The target is a TonB C-terminal domain-containing protein from Pseudoalteromonas, possibly just one domain of it. The site, approached here by a nanobody, combines hydrophobic and polar residues from β-strands and their adjoining loops.

Target sequence: MKILCVFLLLITSQFVHGQTTSISDQRPLADIQVQFLDQQGRWHRLQKIPNHRYPQELLNVEGKGCVISHFDISTSGQVKNIKIANIDPTRFSKQLQKVTRQLIRDWRWPEQEQQTKLTMRFDYCYESDKTRDEITQHCITQSEQECD

Starting nanobody: EVQLVESGGGVVQPGGSLRLSCAASGFIFSNYAMYWYRQAAGIERELIASITSKGSTYYVDSVKGRFTISRDNSENTMYLQMNSLRAEDTGLYYCARAPFPFNFPPGMWEDGLGYWGQGTLVTVSS

Co-folded model of the target and the binder:
């Protein structure tokens, strides 16, 4: 009986240490915030973004930043004339531009009464040292600053 | 001033029907997408149906096939026909106007800026 208790304690100690070590340092946390500009020049945050994953092209380079884009939506809901008005920082500009164009084109816009111009701001936030709540709040805070 | 006034709520038995109305004023009604939301006690307001300026409709799964959203642009009025009502349909029903005279993808915009009515109560009980 006493020898069996000693062996059980040793086994459980080794299991706990091995599993705890292998779970640490999982993955960096990321968030995307999207806003649109109204006719009075005020920014409005979207509550739901159809693309729920950080773009792989940005993950591959630990990319982050902001993009302001102008585009048209036709009466049939087609996206046209995508322009990048602002992009920051410069070192991620190729990746940020590419993923932003893709995100805009991947949305399924409904038909419109008339051709419509939109201005939208995209904030891509990637931080290896933040919790989920912290990364979301960080991205909201970033989105309230100038994108230049 | 934008105004939205809901009416037609009431008490109904399970399986019954109600028709809600939303009378709109203070804007060009035909230019805007319109929405119905509901709020059960202790729960956040949820989108249940939308209708674009051109009349295209969207429904959440829980009401699809039972509820019909419609609009009459000449009367500045939106409607919600509710059939086969269930106890879980009980709540305050709000109409809302889109923030702009253009249509977002379904579910992309659910609240925040809205011009909202005061709500009309629907109670489904036996």
């Amino acid at each position: 009986m006493k020898i069996l208790c000693v062996f059980l304690l040793l086994i459980t100690s080794q299991f706990v240490h091995g599993q705890t070590t292998s779970i640490s340092d999982q993955r960096p946390l990321a968030d995307i915030q999207v806003q649109f500009l109204d006719q009075q020049g005020r920014w409005h945050r979207l509550q739901k973004i159809p693309n729920h994953r950080y773009p792989q092209e940005l993950l591959n380079v630990e990319g982050k930043g902001c993009v302001i884009s102008h585009f048209d939506i036709s009466t049939s809901g087609q996206v046209k004339n995508i322009k990048i008005a602002n992009i920051d920082p410069t070192r991620f500009s190729k990746q940020l531009q590419k993923v932003t164009r893709q995100l805009i084109r991947d949305w399924r816009w409904p038909e419109q009464e008339q051709q419509t111009k939109l201005t939208m701001r995209f904030d891509y936030c990637y931080e290896s040292d933040k919790t989920r709540d912290e990364i979301t709040q960080h991205c909201i805070t970033q989105s309230e600053q100038e994108c230049d | 001033e934008v105004q939205l006034v809901e009416s037609g709520g009431g008490v109904v038995q399970p399986g019954g029907s109600l028709r809600l109305s939303c009378a709109a004023s203070g804007f060009i009604f035909s230019n805007y997408a319109m929405y119905w939301y509901r709020q059960a006690a202790g729960i956040e307001r949820e989108l249940i149906a939308s209708i674009t300026s051109k009349g295209s409709t969207y429904y959440v799964d829980s009401v699809k096939g039972r509820f019909t959203i419609s609009r009459d642009n000449s009367e500045n009025t939106m409607y919600l026909q509710m059939n086969s009502l269930r106890a879980e349909d009980t709540g305050l029903y709000y109409c809302a106007r889109a923030p702009f005279p253009f249509n977002f993808p379904p579910g992309m915009w659910e609240d925040g800026l809205g011009y909202w009515g005061q709500g009309t109560l629907v109670t489904v009980s036996s």

Every structure and binding outcome here comes from computation, not measurement.

At the start, the nanobody's CDR3 sets Phe100, Phe104 and Trp109 around target Phe36, and Met108 against target Leu46, Pro50 and Trp107. Binder Asn103 hydrogen-bonds to target Glu111 and Gln112, in a loop that CDR2 also touches. Each step makes substitutions in the working design, the best nanobody so far, and is judged against it.

Step 1. Given Lys54→Asp, Phe102→His and Trp109→Ser, the variant is expected to bind less well than the starting design. Previously, Lys54 in CDR2 lies against target Glu111 and Glu113, Phe102 against target Thr116 and Leu118, and Trp109 against target Phe36 and His44. The variant cannot be placed reliably. Charge repulsion and lost hydrophobic surface are both plausible causes, and this step cannot separate them.

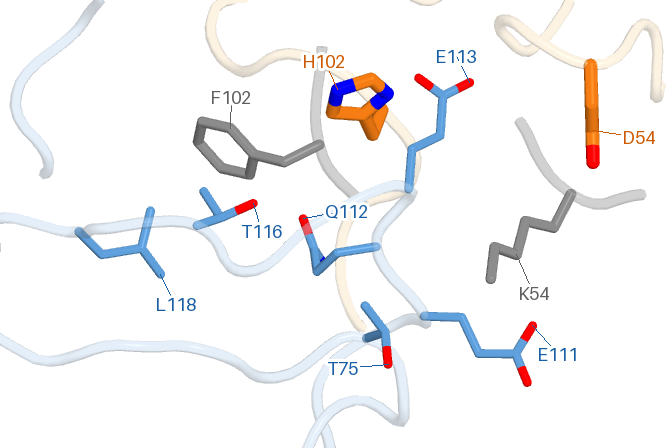
Phe102→His and Lys54→Asp near target Glu111, Glu113, Thr116 and Leu118, with old side chains gray, new ones orange and target residues blue. These views use one predicted model apiece and draw its polar contacts as dashes; a bond that most other predictions lack is treated as absent in the text.

Step 2. Ser53→Arg is evaluated for its effect on binding, and the prediction is unfavorable. This CDR2 serine only grazes target Glu113, and with arginine no dependable pose emerges. Although its charge complements the acidic loop, arginine may be too long for the space.

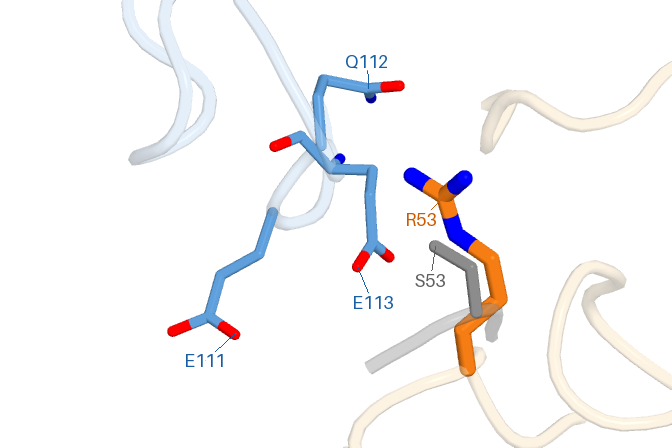
Ser53→Arg beside target Glu111, Gln112 and Glu113.

Step 3. For Pro99→Leu in CDR3, predicted affinity is similar to that of the working design. Proline brushes target Phe36, while leucine finds no lasting partner. The pose shifts: binder Ser53 gains a hydrogen bond to target Glu113, but binder Asn103 and Trp109 leave target Pro110 and His44, respectively. These changes may offset each other, and proline stays.

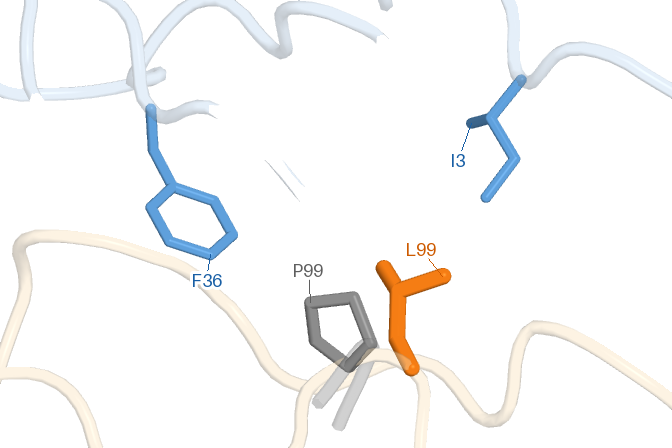
Pro99→Leu with target Ile3 and Phe36.

Step 4. Where Phe100→Leu is made, modelled affinity climbs. Leucine keeps the ring's contacts with target Phe36 and Asp38 and adds target Gln39. The nanobody resettles, bringing Ser53 against target Glu113 and Phe102 against target Gln112, while its Trp109 leaves target His44. The smaller, branched side chain may allow better seating overall. This becomes the working design.

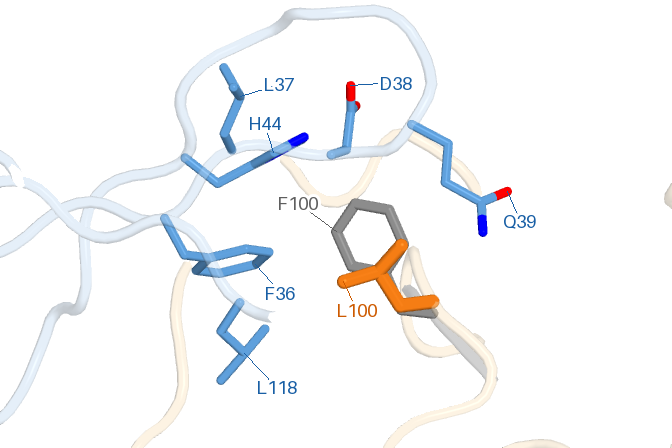
Phe100→Leu among target Phe36, Asp38 and Gln39.

Step 5. Given Leu100→Asn, Pro105→Trp and Glu110→Thr, binding is expected to fall far short of the working design. Before the change, Leu100 meets target Phe36, Asp38 and Gln39, Pro105 lies along target Arg108 to Pro110, and Glu110 touches target Gln47. No trustworthy pose remains. A polar amide beside an aromatic ring, or a bulky indole replacing compact proline, could be responsible.

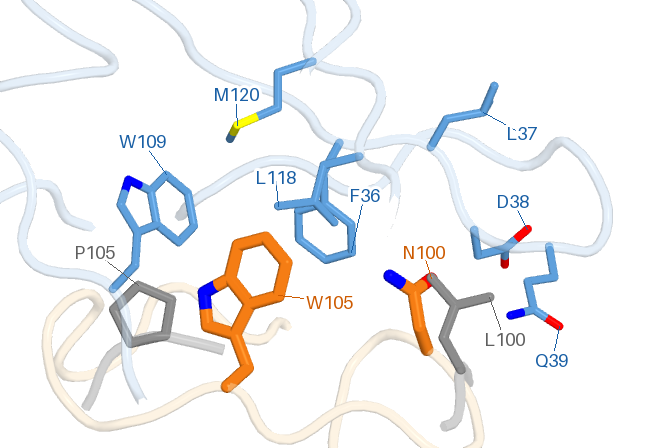
Leu100→Asn and Pro105→Trp with target Phe36, Asp38, Gln39 and Trp109.

Step 6. Phe102→Tyr is assessed, and its predicted effect on binding is strongly unfavorable. Phenylalanine sits among target Ile73, Trp109, Gln112, Thr116 and Leu118, whereas the tyrosine variant has no clear placement. Only a hydroxyl is added, which suggests that this largely hydrophobic pocket lacks either room or a hydrogen-bonding partner for it.

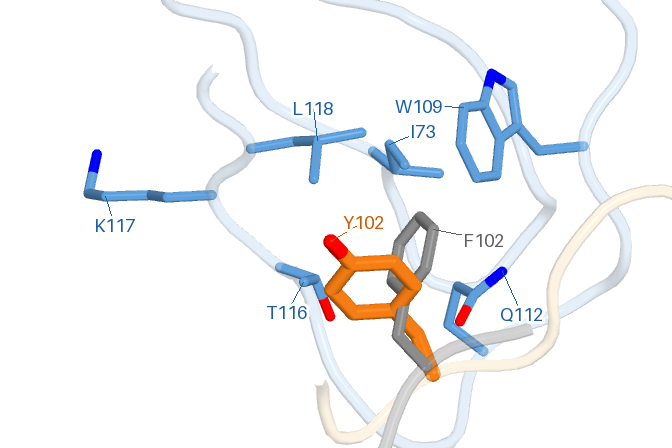
Phe102→Tyr among target Ile73, Trp109, Thr116 and Leu118.

Step 7. For Ser53→Arg, Lys54→Arg and Pro99→Glu together, computed affinity is much lower. In the working design, Ser53 hydrogen-bonds to target Glu113, Lys54 rests against that same residue, and Pro99 meets target Phe36. The variant's pose is too uncertain to read. Crowding in CDR2 and a carboxylate facing a nonpolar ring are possible costs.

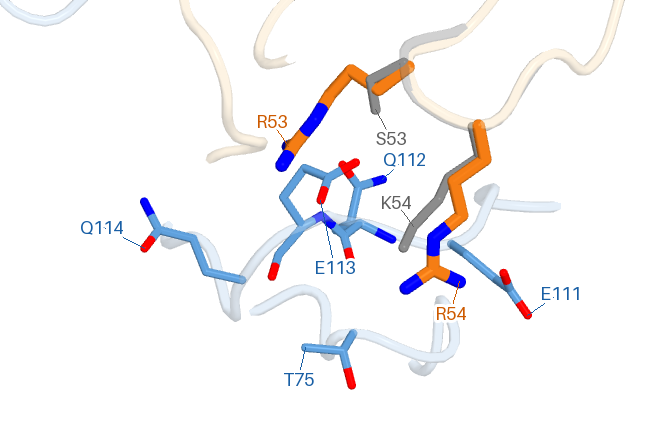
Ser53→Arg and Lys54→Arg, overlaid on the earlier pose, near target Glu111, Gln112 and Glu113.

Step 8. With Phe102→Leu, predicted affinity rises. Leucine retains contact with target Ile73, Trp109, Thr116 and Leu118 but gives up target Gln112, and binder Pro105 loses target Pro110. The contacts alone do not explain the gain, though a smaller nonpolar group may fit the pocket with less strain. Leu102 joins Leu100 in the working design.

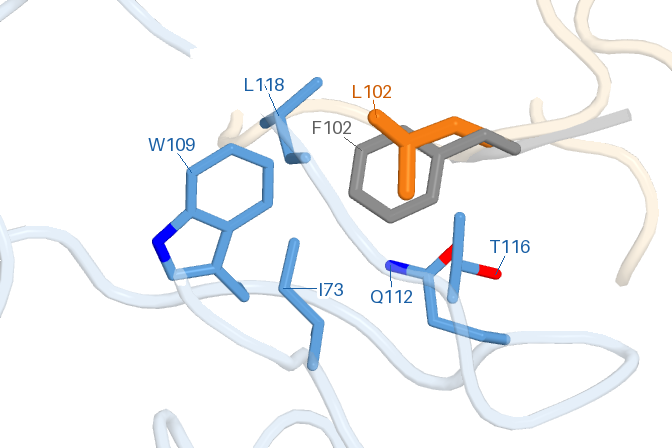
Phe102→Leu among target Ile73, Trp109, Gln112, Thr116 and Leu118.

Step 9. Given Leu100→His, the variant is expected to trail the working design in binding. Histidine keeps target Phe36 but misses leucine's contacts with target Asp38 and Gln39. Binder Pro99 also loses target Phe36, although Pro105 picks up target Trp107. A flat, polar ring seems to fill this spot less well than leucine.

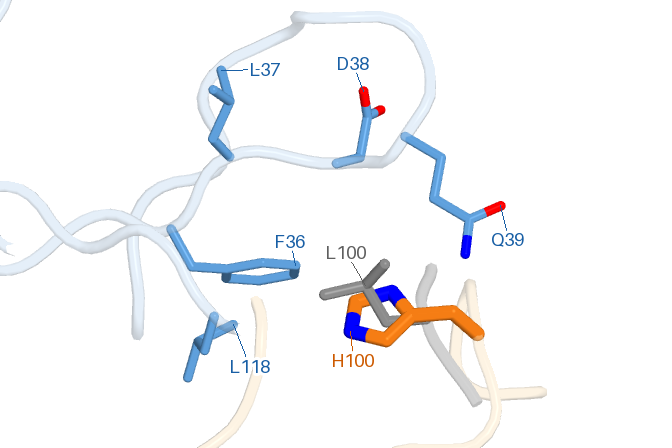
Leu100→His beside target Phe36, Asp38 and Gln39.

Step 10. Glu110→Val, Asp111→Pro and Gly114→Thr are evaluated together, and the binding prediction is favorable. In this stretch of CDR3, valine touches target Phe36, as glutamate does just before the change. Proline keeps aspartate's contact with target Gln47 but not its backbone hydrogen bond to target Arg45. Neither glycine nor threonine at 114 holds a target contact. Better nonpolar packing or a stiffer loop could help, but no substitution is isolated. All three are carried forward.

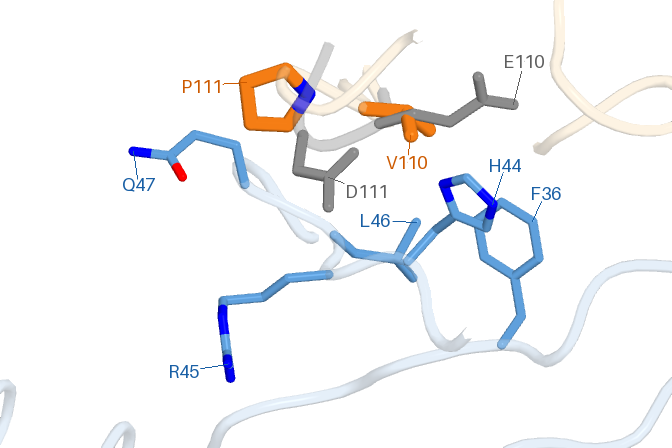
Glu110→Val and Asp111→Pro with target Phe36, Arg45 and Gln47.

Step 11. For Ser53→Leu, modelled affinity is far lower. Serine hydrogen-bonds to target Glu113, while leucine has no hydroxyl and makes no persistent contact. Binder Leu102, Pro105 and Trp109 lose packing against target Leu118, Arg108 and Gln47, respectively. New contacts, from binder Pro105 to target Pro110 and binder Tyr115 to target Arg42, apparently do not compensate. A small polar residue here may help seat the whole interface.

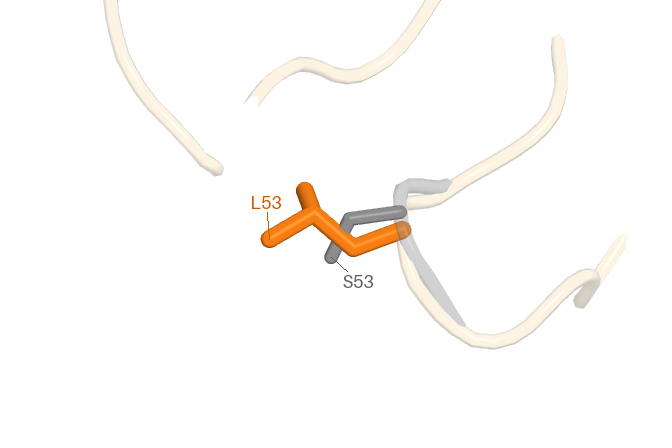
Ser53→Leu, with the old binder overlaid on the new pose and no target residue near enough to draw.

Step 12. Where Ser53→Asp, Asn103→Ser and Phe104→Met are made, predicted affinity drops sharply. Beforehand, Ser53 bonds to target Glu113, Asn103 bonds to target Glu111 and Gln112, and Phe104 nestles among target Phe36, Leu46 and Trp109. The variant yields no credible pose. Like charges, a shortened hydrogen-bonding side chain and a missing aromatic ring might each contribute.

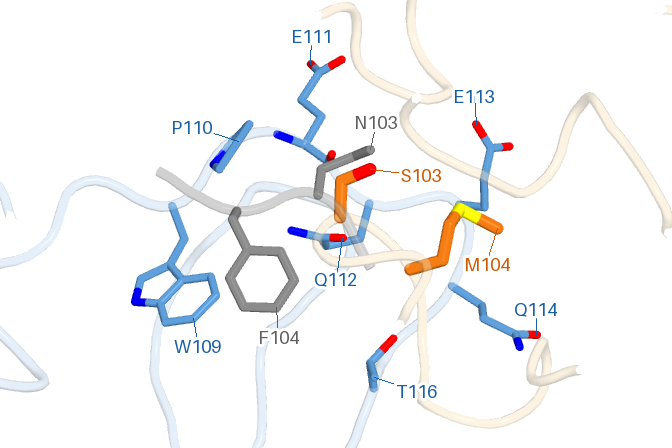
Asn103→Ser and Phe104→Met, overlaid on the earlier pose, near target Trp109, Pro110, Glu111 and Gln112.

Step 13. Given Val110→Glu, Pro111→Asp and Gly112→Asp, binding is expected to be weaker. Position 110 still touches target Phe36, and position 111 adds a hydrogen bond to its contact with target Gln47. Asp112 skims target His44, where glycine has no regular contact. Binder Trp109 loses a backbone hydrogen bond to target Lys48, so the run of acidic residues may disturb the loop.

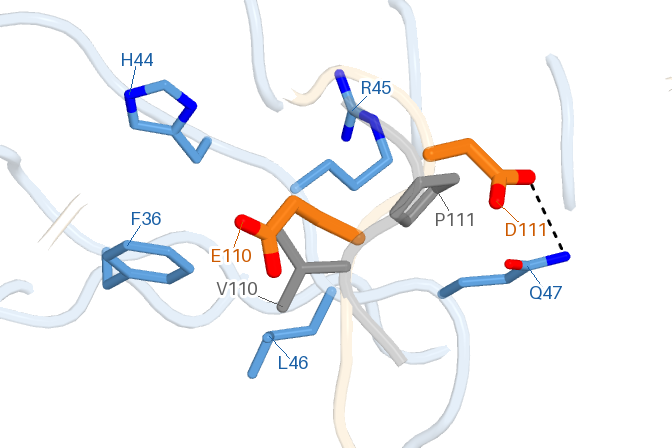
Val110→Glu and Pro111→Asp with target Phe36, His44 and Gln47.

Step 14. Pro111→Asp is assessed alone, and its predicted effect on binding is neutral. Both residues lie against target Gln47. Aspartate adds a backbone hydrogen bond to target Arg45, and binder Tyr115 bonds to target Arg42, while binder Trp109 loses its backbone bond to target Lys48. The trade appears even, and proline stays.

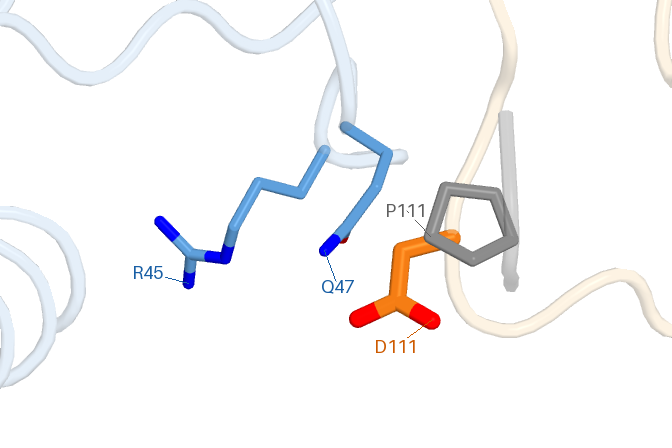
Pro111→Asp beside target Arg45 and Gln47.

Step 15. For Gly112→Asp alone, computed affinity is about the same. Glycine has no stable partner, aspartate scarcely reaches target His44, and binder Tyr115 again bonds to target Arg42. Glycine is retained. Since each aspartate is tolerated singly, the loss in step 13 probably reflects Val110→Glu or the accumulated charge.

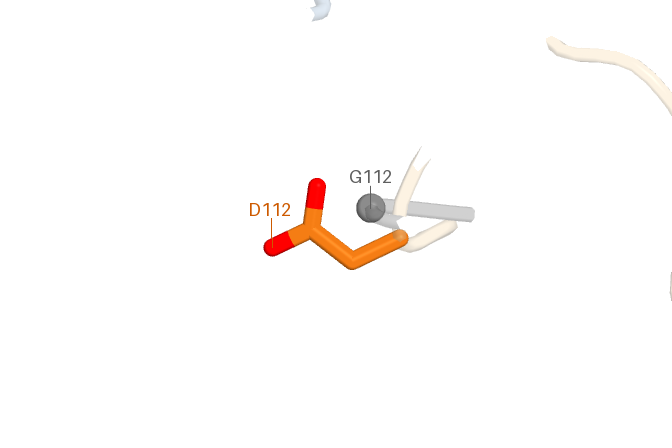
Gly112→Asp, with no target residue near enough to draw.

Step 16. Where Gly107→Leu is made in CDR3, predicted affinity falls steeply. Glycine lightly touches target Lys48 and Pro50, while leucine establishes no consistent contact. Binder Pro105 loses target Arg108, and binder Trp109 loses both packing and a backbone hydrogen bond with target Gln47. Glycine may permit a turn or close approach that its neighbors depend on.

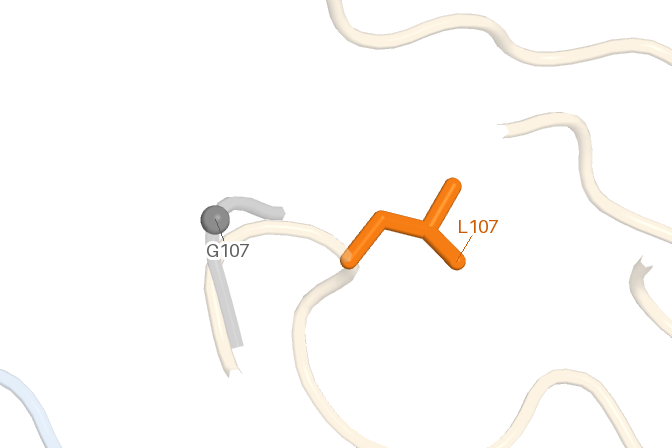
Gly107→Leu, with the old binder overlaid on the new pose and no target residue within drawing range.

The best design overall is the one from step 10, carrying Phe100→Leu, Phe102→Leu, Glu110→Val, Asp111→Pro and Gly114→Thr. It is predicted to bind far better than the start, with moderate confidence in the modelled interface.

Final nanobody: EVQLVESGGGVVQPGGSLRLSCAASGFIFSNYAMYWYRQAAGIERELIASITSKGSTYYVDSVKGRFTISRDNSENTMYLQMNSLRAEDTGLYYCARAPLPLNFPPGMWVPGLTYWGQGTLVTVSS

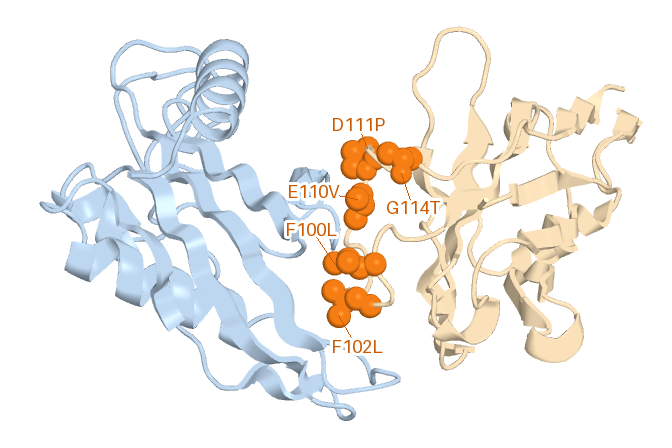
The final complex, with the target pale blue, the binder pale orange and side chains that differ from the start as orange spheres.

Against this target, the predictions favor a hydrophobic CDR3 with closely fitted side chains. Leucine outranks the aromatic residues tried at binder position 100, beside target Phe36 and Asp38, and at 102, among target Trp109, Thr116 and Leu118. Binder Phe104, Pro105 and Met108 extend the packing over target Leu46, Trp107 and Trp109. Valine at binder position 110 appears to suit target Phe36, though it is never tested alone.

The favored polar contacts are binder Ser53 hydrogen-bonding to target Glu113, binder Lys54 forming a salt bridge with that glutamate, binder Asn103 bonding to target Glu111 and Gln112, and the backbone of binder Trp109 pairing with target Gln47 and Lys48. Binder positions 99, 111 and 112 tolerate the single substitutions tried. The predictions argue against bulk at binder Ser53 or Gly107, polar groups at 100 or 102, and an acidic run across 110 to 112.